The surface covered by the binder was a helical, largely nonpolar stretch of protein GrpE from Verrucomicrobiota, lined with leucine, methionine and phenylalanine and dotted with a few amide side chains. The binder, a 66-residue minibinder, lay against it with its first and third helices.

Target sequence: MQRDESQEAVEEPFDPAETDAAAEAAAAAQEADELDTVAALEQDILKWKDLAMRGAADLENFRKRAAREREESVRYANQSLLEELLPILDNFEMGMQAAEQEKGSMVFIGMSMVRKQLDDFLGNCGATVIEAAGKPFDPNLHDAVSQEESSEVEEGTVLRVTRRGYLLRDRLLRPASVVVAKAPESAES

Starting binder: SPEERRKLADILTLMKEFTKAFPALAQGDKEEAAEILEKLKEDFEKNGRDPKSIKAIEVFLEGVRS

The two are predicted to dock like this:
């Protein structure tokens, strides 16, 4: 009778299989919680690494773009100045053409010396004259300001340049203004 | 770049003054053409400008006087 009451009380607090199973379940749950925490931290690390990699890529793309824009700015720094000077060059070229009537004159030679200084300066800036006379009309480089009948050259050939065009490296500063040949229209009269 | 700007300004000044002097010469007014170029030459010499520019003026003046 007493042993049955003591055995019931003792039996309830002492169960080695149930106690070991509970301890194992608690240890497994704590290990699972720790693994979940490590996994979450690893995901956060990967997230921040990805964000940092994206930021580094954006910075590098900005640096490449800024370097390219700076290079282009240097290459074309004189464009606005050269465009403003073109009328002065046009007036001098008219004077050169008039002075050429007396080739070998000291006046023409003096003007030619200044033209050489100009050509040297333009070359240093990367500027070149568009050569158009005698070539086929090219709408990318030429501006046809008039047409003249000609039987001596093929229709669409540039007869002469009325105003010089210029390139700054690969960029068009101003097209050459040209007179373009056309076939005679009234051959039957 | 300041040296380049001055060099360009000198070239443009030469071109402008030659463009004035040549029409005067073509009309037979040698005195006017020479006056323009002599003033230009004196200004360039006074300010120590490029000797090539001064030479170009001298060659033009020789043409005016011949």
């Amino acid at each position: 009778m007493q042993r049955d009451e003591s055995q019931e009380a003792v039996e309830e607090p002492f169960d080695p299989a149930e106690t070991d199973a509970a301890a194992e379940a608690a240890a497994a749950a704590q290990e699972a919680d720790e693994l979940d925490t490590v996994a979450a931290l690893e995901q956060d690390i990967l997230k921040w690494k990805d964000l940092a990699m994206r930021g580094a890529a954006d910075l590098e793309n900005f640096r490449k773009r800024a370097a390219r824009e700076r290079e282009e700015s240097v290459r074309y720094a004189n464009q606005s100045l050269l465009e403003e000077l073109l009328p002065i060059l046009d007036n001098f070229e008219m004077g050169m053409q008039a002075a050429e009537q007396e080739k070998g004159s000291m006046v023409f030679i003096g003007m030619s010396m200044v033209r050489k200084q100009l050509d040297d300066f333009l070359g240093n800036c990367g500027a070149t004259v568009i050569e158009a006379a005698g070539k086929p009309f090219d709408p990318n480089l030429h501006d046809a300001v008039s047409q003249e009948e000609s039987s001596e050259v093929e229709e669409g050939t540039v007869l002469r340049v009325t105003r010089r065009g210029y390139l700054l490296r690969d960029r068009l500063l101003r097209p050459a203004s040209v007179v373009v040949a056309k076939a005679p229209e009234s051959a039957e009269s | 770049s300041p040296e380049e700007r001055r060099k360009l300004a000198d070239i443009l000044t030469l071109m402008k003054e030659f463009t004035k002097a040549f029409p005067a010469l073509a009309q037979g007014d040698k005195e006017e053409a020479a006056e323009i170029l002599e003033k230009l030459k004196e200004d360039f010499e006074k300010n120590g400008r490029d000797p090539k520019s001064i030479k170009a003026i001298e060659v033009f003046l020789e043409g005016v006087r011949s």

All structures were computed, and the effect of each swap was judged from a predicted interface, with nothing measured. Each step was made on the incumbent, the best design up to that point.

Step 1 combined L14Q, K16I and K55M, and came out behind the starting design in the prediction. Binder Gln14 still met target Val114 and Met55 still met target Met113, but Ile16 lost the contact that lysine had made with target Ile88. Binder Leu8 and Leu12 also slipped off target Leu81 and Ile88, respectively. A new hydrogen bond from the backbone of binder Lys52 to target Gln117 apparently did not make up for the looser first helix.

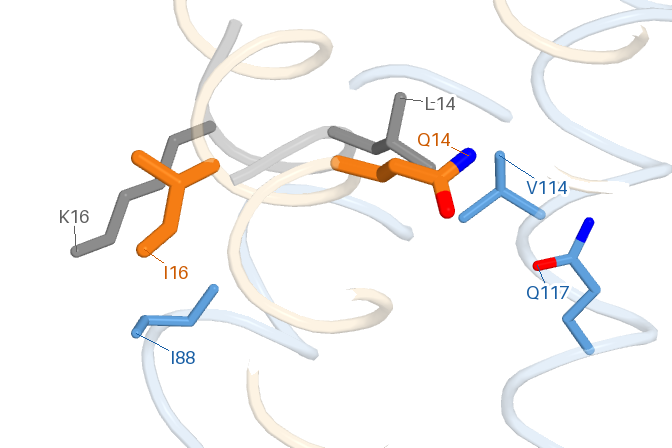
L14Q and K16I near target Ile88, Val114 and Gln117, with old side chains in gray, new ones in orange and target residues in blue. Dashes in these pictures mark polar contacts in a single prediction; the description keeps to bonds found in a majority of the models.

Step 2, V59E alone, was expected to reduce affinity sharply. On the binder's third helix, Val59 had nestled among target Met106, Ile109, Gly110 and Met113, and with glutamate there the binder could not be placed reliably. The likely cause was a carboxylate that would have to shed water in a nonpolar hollow with nothing to pair with.

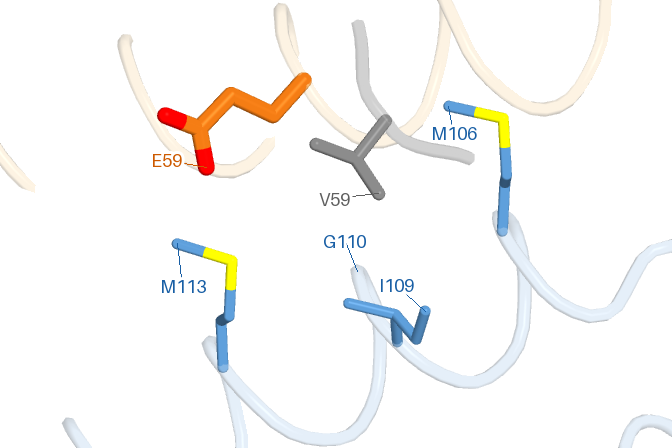
V59E among target Met106, Ile109, Gly110 and Met113.

Step 3 brought in I11L, K52F and G63D, and fell far behind in the prediction. Binder Ile11 had rested against target Gln117, Leu118 and Phe121, while Lys52 grazed target Met113 and Gln117, and Gly63 grazed target Met106 and Val107. The variant had no dependable binding mode. A charge beside that nonpolar patch or a changed shape at position 11 might have been responsible, but the swaps could not be separated.

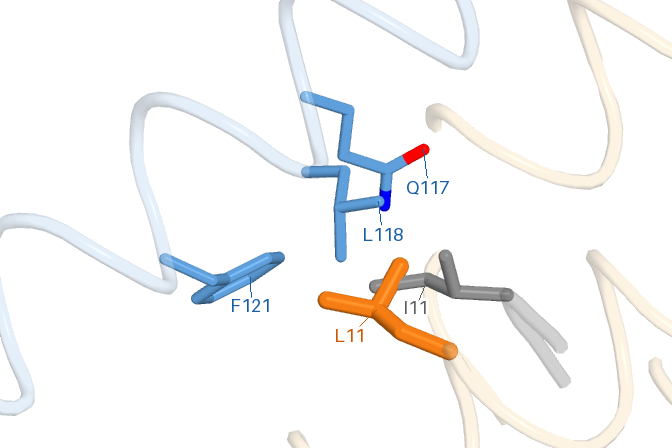
I11L beside target Gln117, Leu118 and Phe121.

In step 4, L14H, M15V and G63L gave a large predicted loss of affinity. Binder Met15 had reached from the first helix to target Leu89, Phe92 and Leu118, with Leu14 alongside on target Val114. The new complex was too uncertain to read. Valine may have been too short, histidine too polar, or leucine too large for a spot previously held by glycine.

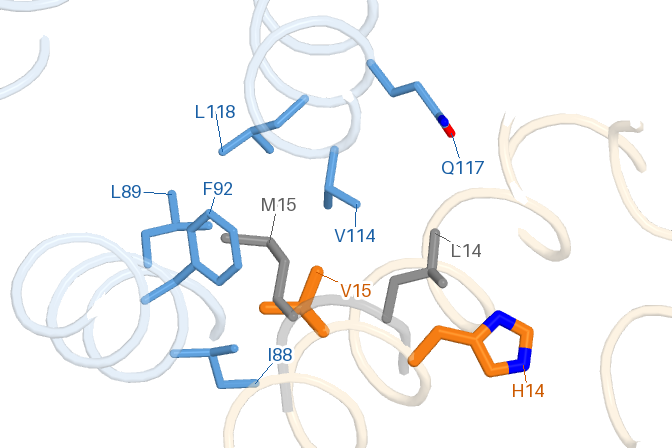
M15V and L14H laid onto the earlier design's pose, with target Leu89, Phe92, Val114 and Leu118.

Step 5 tried T19I, A56G and V59N, which came out far behind in the prediction. Binder Thr19 had only brushed target Asn91 and Phe92, whereas Ala56 and Val59 both leaned on target Met113. No trustworthy arrangement emerged. Glycine removed a methyl group and tends to loosen helices, and asparagine, like glutamate before it, put a polar group at position 59, so the third helix was a plausible source of trouble.

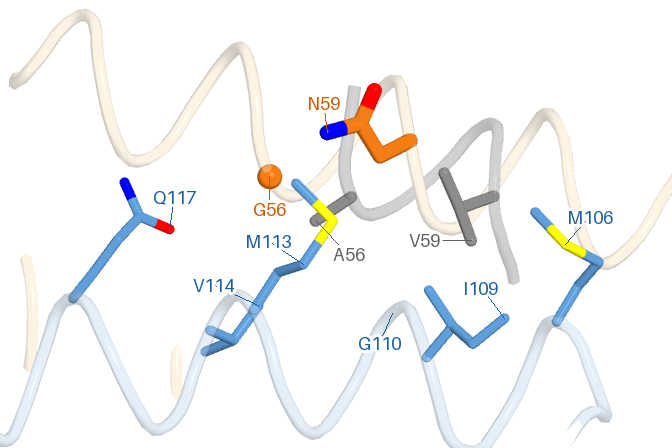
V59N and A56G facing target Met106, Ile109, Gly110 and Met113.

With I11M, L14I and K16Y, step 6 was expected to reduce affinity greatly. These first-helix positions had covered target Gln117, Leu118 and Phe121 (from 11), Val114 (from 14) and Ile88 (from 16), and the variant found no convincing fit. All the replacements could offer nonpolar surface, which suggested that shape mattered here as well as greasiness.

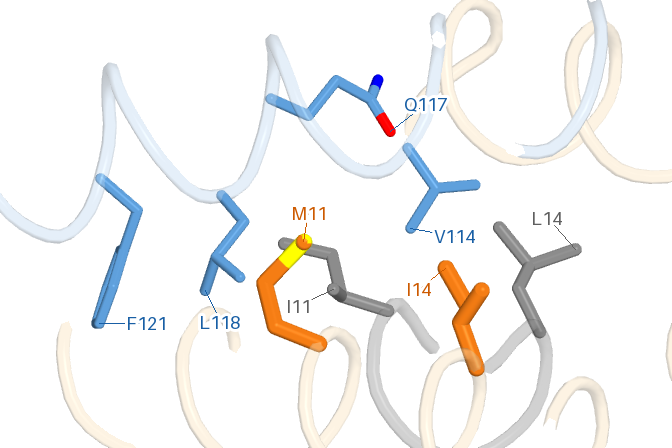
I11M and L14I against target Val114, Gln117, Leu118 and Phe121.

Step 7 made the single swap F18K, and the prediction put it far behind. The ring of binder Phe18, on the first helix, had sat among target Phe92, Met111 and Val114. With lysine, the binder's position became uncertain. Trading a broad aromatic face for a thin, charged chain probably left this nonpolar site underfilled and made it costly to bury.

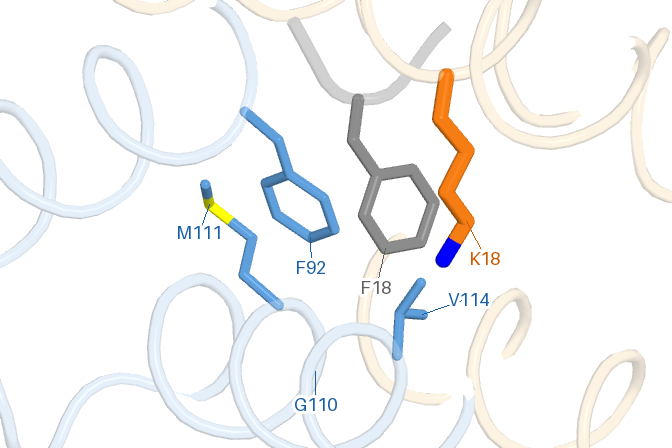
F18K with target Phe92, Gly110, Met111 and Val114.

Step 8 joined F18R, F22L and G63M, and predicted affinity dropped steeply. Beyond the Phe18 site, binder Phe22 had covered target Ala98, Ala99 and Val107. With both rings gone, no contacts could be assigned with confidence. A charge at position 18 may have been enough, given step 7, so little could be concluded about the other swaps.

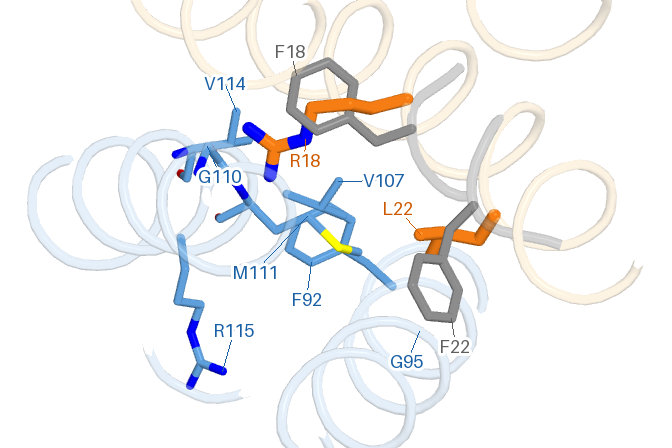
F22L and F18R overlaid on the earlier design's pose, near target Phe92, Gly95, Val107, Met111 and Val114.

A56R, in step 9, landed far behind the starting design in the prediction. The methyl group of binder Ala56 had lain against target Met113, and the arginine variant had no well-defined placement. The third helix presumably ran too close to the target here to accommodate a long, charged side chain.

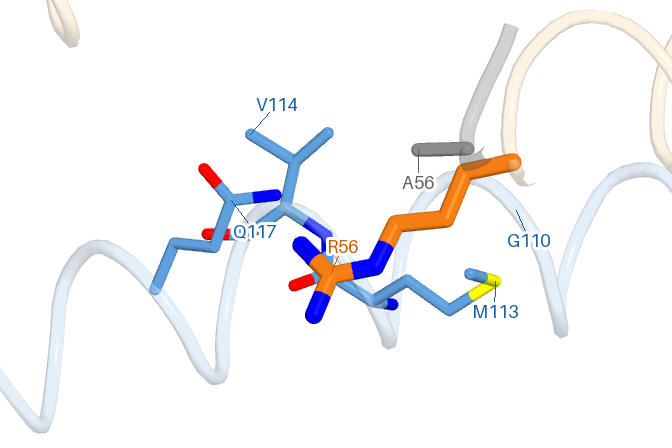
A56R set onto the earlier design's pose, beside target Gly110, Met113, Val114 and Gln117.

Step 10 combined K41R, K52A and S53N, and came out ahead in the prediction. Position 41, on the binder's second helix, had no lasting contact with the target before or after. Ala52 skimmed target Met113 and Gln117 as lysine had, and Asn53 kept serine's hydrogen bond to Gln117. The visible gain lay elsewhere, with binder Phe22 reaching target Gly95 and Met111. A small change in seating was possible, though no single swap could be credited. All three were carried forward in the new incumbent.

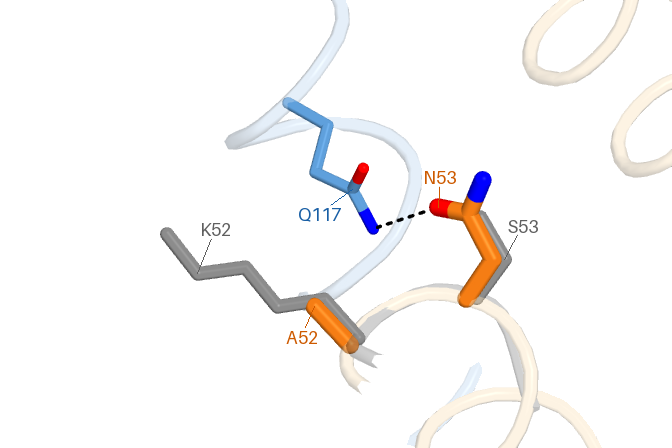
K52A and S53N next to target Gln117.

Step 11 added L8M, F18I and F60W, and was expected to reduce affinity by a wide margin. Binder Leu8 had lain on target Leu81 and Phe121, Phe18 on target Phe92, Met111 and Val114, and Phe60 on target Val107 and Met111. Although every replacement was hydrophobic, the complex could not be modelled reliably. Losing the ring at 18 or enlarging the one at 60 may have spoiled the fit around Met111, and a cost from Met8 could not be excluded.

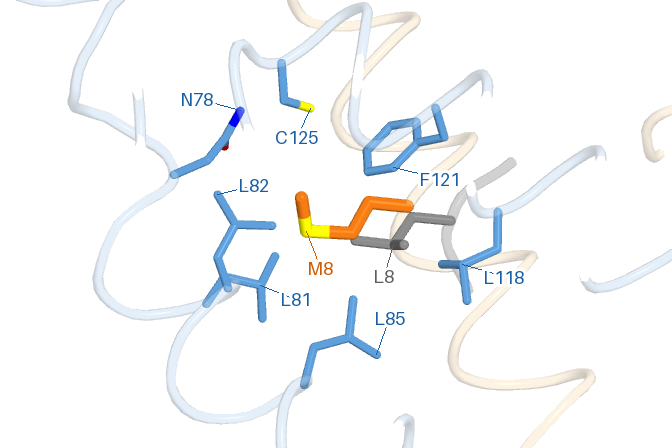
L8M surrounded by target Leu81, Leu82, Leu85, Leu118 and Phe121.

Step 12 applied K16I by itself, and it trailed the incumbent in the prediction. As in step 1, binder position 16 lost target Ile88 and binder Leu8 lost target Leu81. Binder Phe22 also parted from target Met111. Lysine's long hydrocarbon stem could evidently reach Ile88 in a way that the shorter, branched isoleucine could not, despite isoleucine being the more hydrophobic residue.

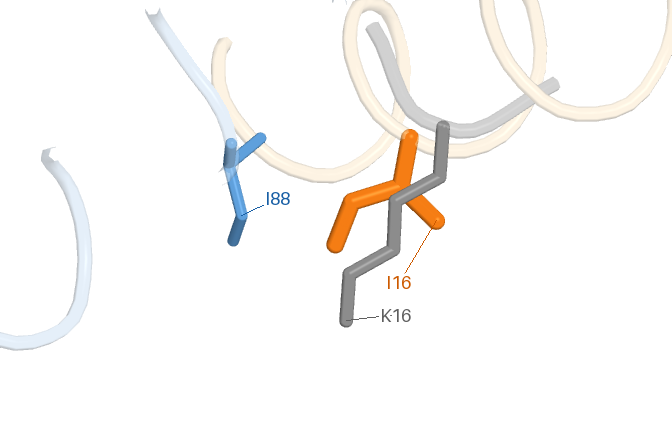
K16I opposite target Ile88.

In step 13, E4D, A56G and F60Y left the design far behind in the prediction. Binder Glu4 had made only glancing contact with target Phe121, while Ala56 sat on target Met113 and Phe60 on target Val107 and Met111. The variant's placement was unresolved. Suspicion fell on a tyrosine hydroxyl in nonpolar surroundings and on glycine within a helix, though neither was tested alone.

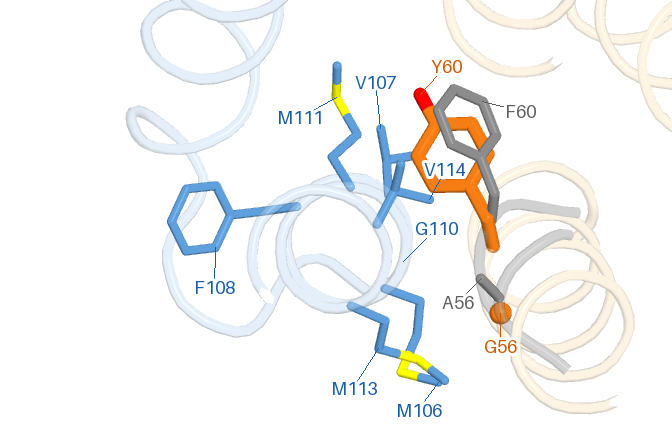
F60Y and A56G superimposed on the earlier design's pose, with target Val107, Gly110, Met111 and Met113.

Step 14, L12T alone, was expected to enhance affinity. Binder Leu12 had touched target Leu85 and Ile88, and the smaller threonine kept only Leu85 in this model. Elsewhere on the first helix, Arg5 gained target Leu81, Leu8 gained target Leu82 and Met15 gained target Val114, although Phe22 lost target Met111. Less bulk at position 12 may have let the neighboring side chains settle closer. Thr12 became part of the incumbent.

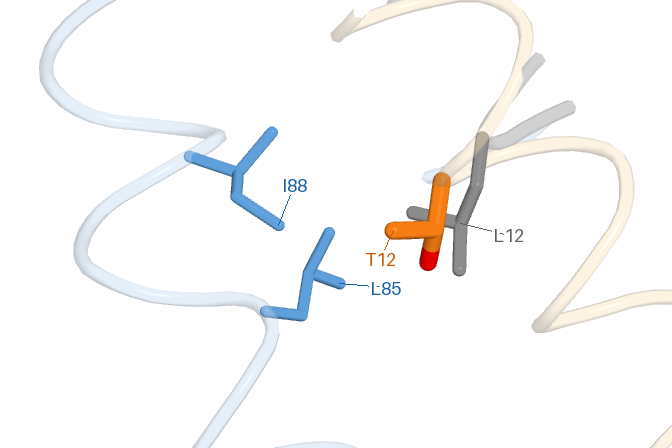
L12T beside target Leu85 and Ile88.

M15L followed in step 15 and came out behind in the prediction. Binder Leu15 retained target Phe92 and Leu118 but gave up Leu89 and Val114. Other contacts were reshuffled: binder Ile11 traded target Gln117 for Phe121, Glu4 left target Phe121, and Phe22 and Ala52 picked up target Met111 and Gln117, respectively. Methionine's longer, flexible chain seemed better able to span this wide nonpolar site.

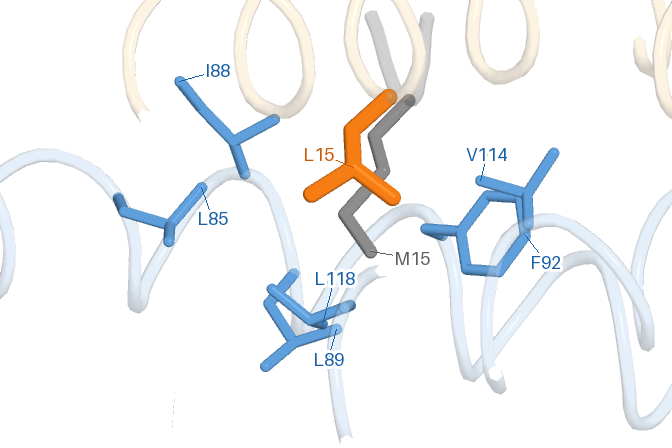
M15L among target Leu89, Phe92, Val114 and Leu118.

Step 16 introduced E4M, E45I and K55D, and the prediction placed it ahead. Binder Met4 stayed on target Phe121 while giving up glutamate's hydrogen bond to target Asn78. Position 45, on the second helix, remained out of steady contact, and Asp55 only grazed target Met113, where lysine had rested. Binder Met15 gained target Leu85 and lost Val114, and Phe22 regained target Met111 and lost Ala98. Methionine was plausibly a better partner for an aromatic ring, but these mixed changes did not clearly explain the gain. All three swaps passed into the incumbent.

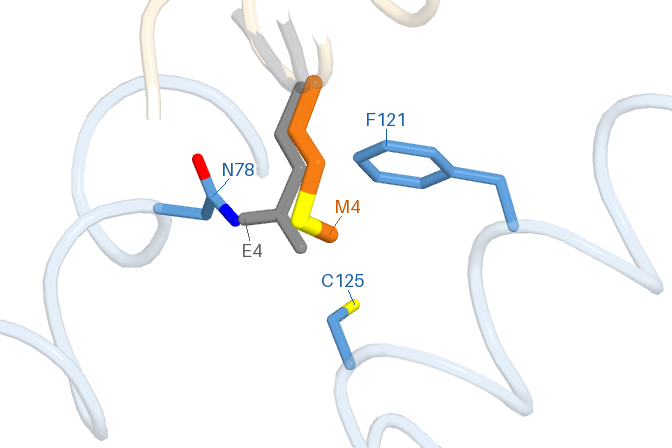
E4M near target Asn78, Phe121 and Cys125.

Step 17, K16Q, came out about level in the prediction, and the incumbent kept its lysine. Binder Gln16 preserved the contact with target Ile88, while Phe22 lost target Val107. Set beside the isoleucine result, this suggested that position 16 depended more on a long stem, unbranched near the backbone, than on a positive charge.

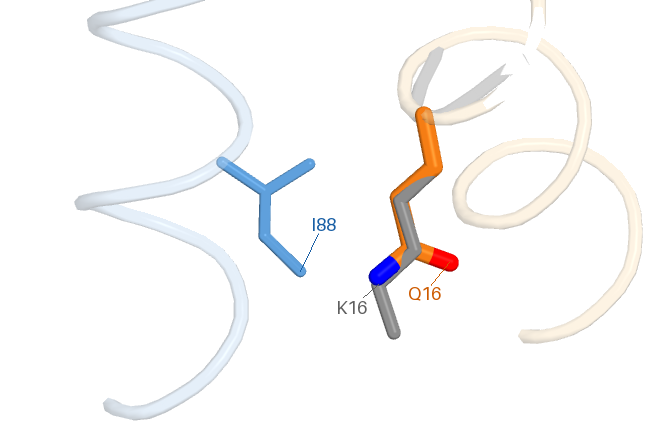
K16Q alongside target Ile88.

Step 18 combined M4R, M15H and V64E, and was expected to reduce affinity severely. Binder Met15 had by then spanned target Leu85, Ile88, Leu89, Phe92 and Leu118, with Met4 on target Phe121 and Val64 just reaching target Val107. No credible complex was obtained. Each swap put a polar or charged group by nonpolar surface, and histidine in the well-enclosed position 15 was the likeliest, though unproven, cause.

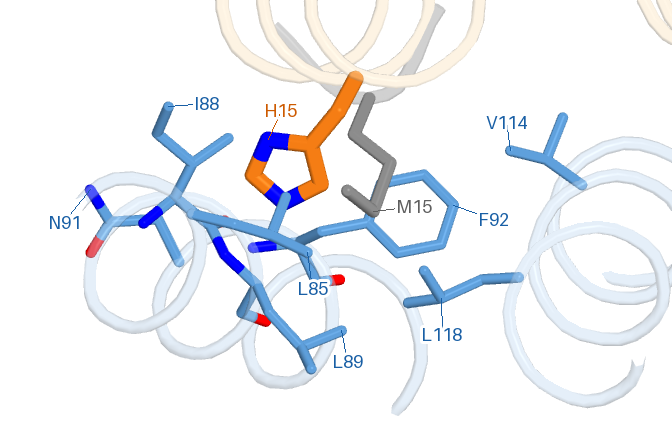
M15H placed on the earlier design's pose, amid target Leu85, Ile88, Leu89, Phe92 and Leu118.

The best design overall was the incumbent from step 16, carrying E4M, L12T, K41R, E45I, K52A, S53N and K55D. It came out far ahead of the start in the prediction, with a confidently modelled interface.

Final binder: SPEMRRKLADITTLMKEFTKAFPALAQGDKEEAAEILEKLREDFIKNGRDPANIDAIEVFLEGVRS

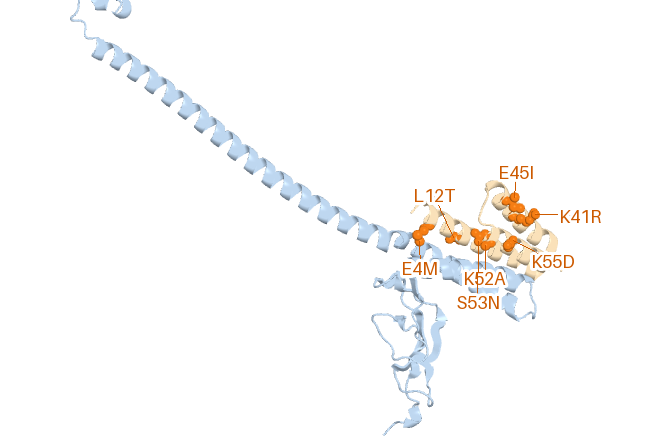
The whole final complex, with the target in pale blue, the binder in pale orange and side chains that differ from the start as orange spheres.

Against this target, the predictions favored keeping the binder's nonpolar center intact. On the first helix, that meant a long, flexible Met15 reaching target Leu89, Phe92 and Leu118, and an aromatic Phe18 against target Phe92, Met111 and Val114. On the third, it meant a small Ala56 and a nonpolar Val59 around target Met113. Binder Leu8, Ile11, Leu14, Phe22 and Phe60 completed the hydrophobic face, although they were changed only in combinations, leaving their individual needs less certain.

The predicted gains came from around that center: a smaller threonine at position 12, and grouped swaps that included Met4, Ala52, Asn53 and Asp55. Position 16 was best served by lysine or glutamine, both able to reach target Ile88. What the predictions argued against was charge at 18 or 59, a bulky charged residue at 56, and shorter, branched side chains at 15 or 16, even hydrophobic ones.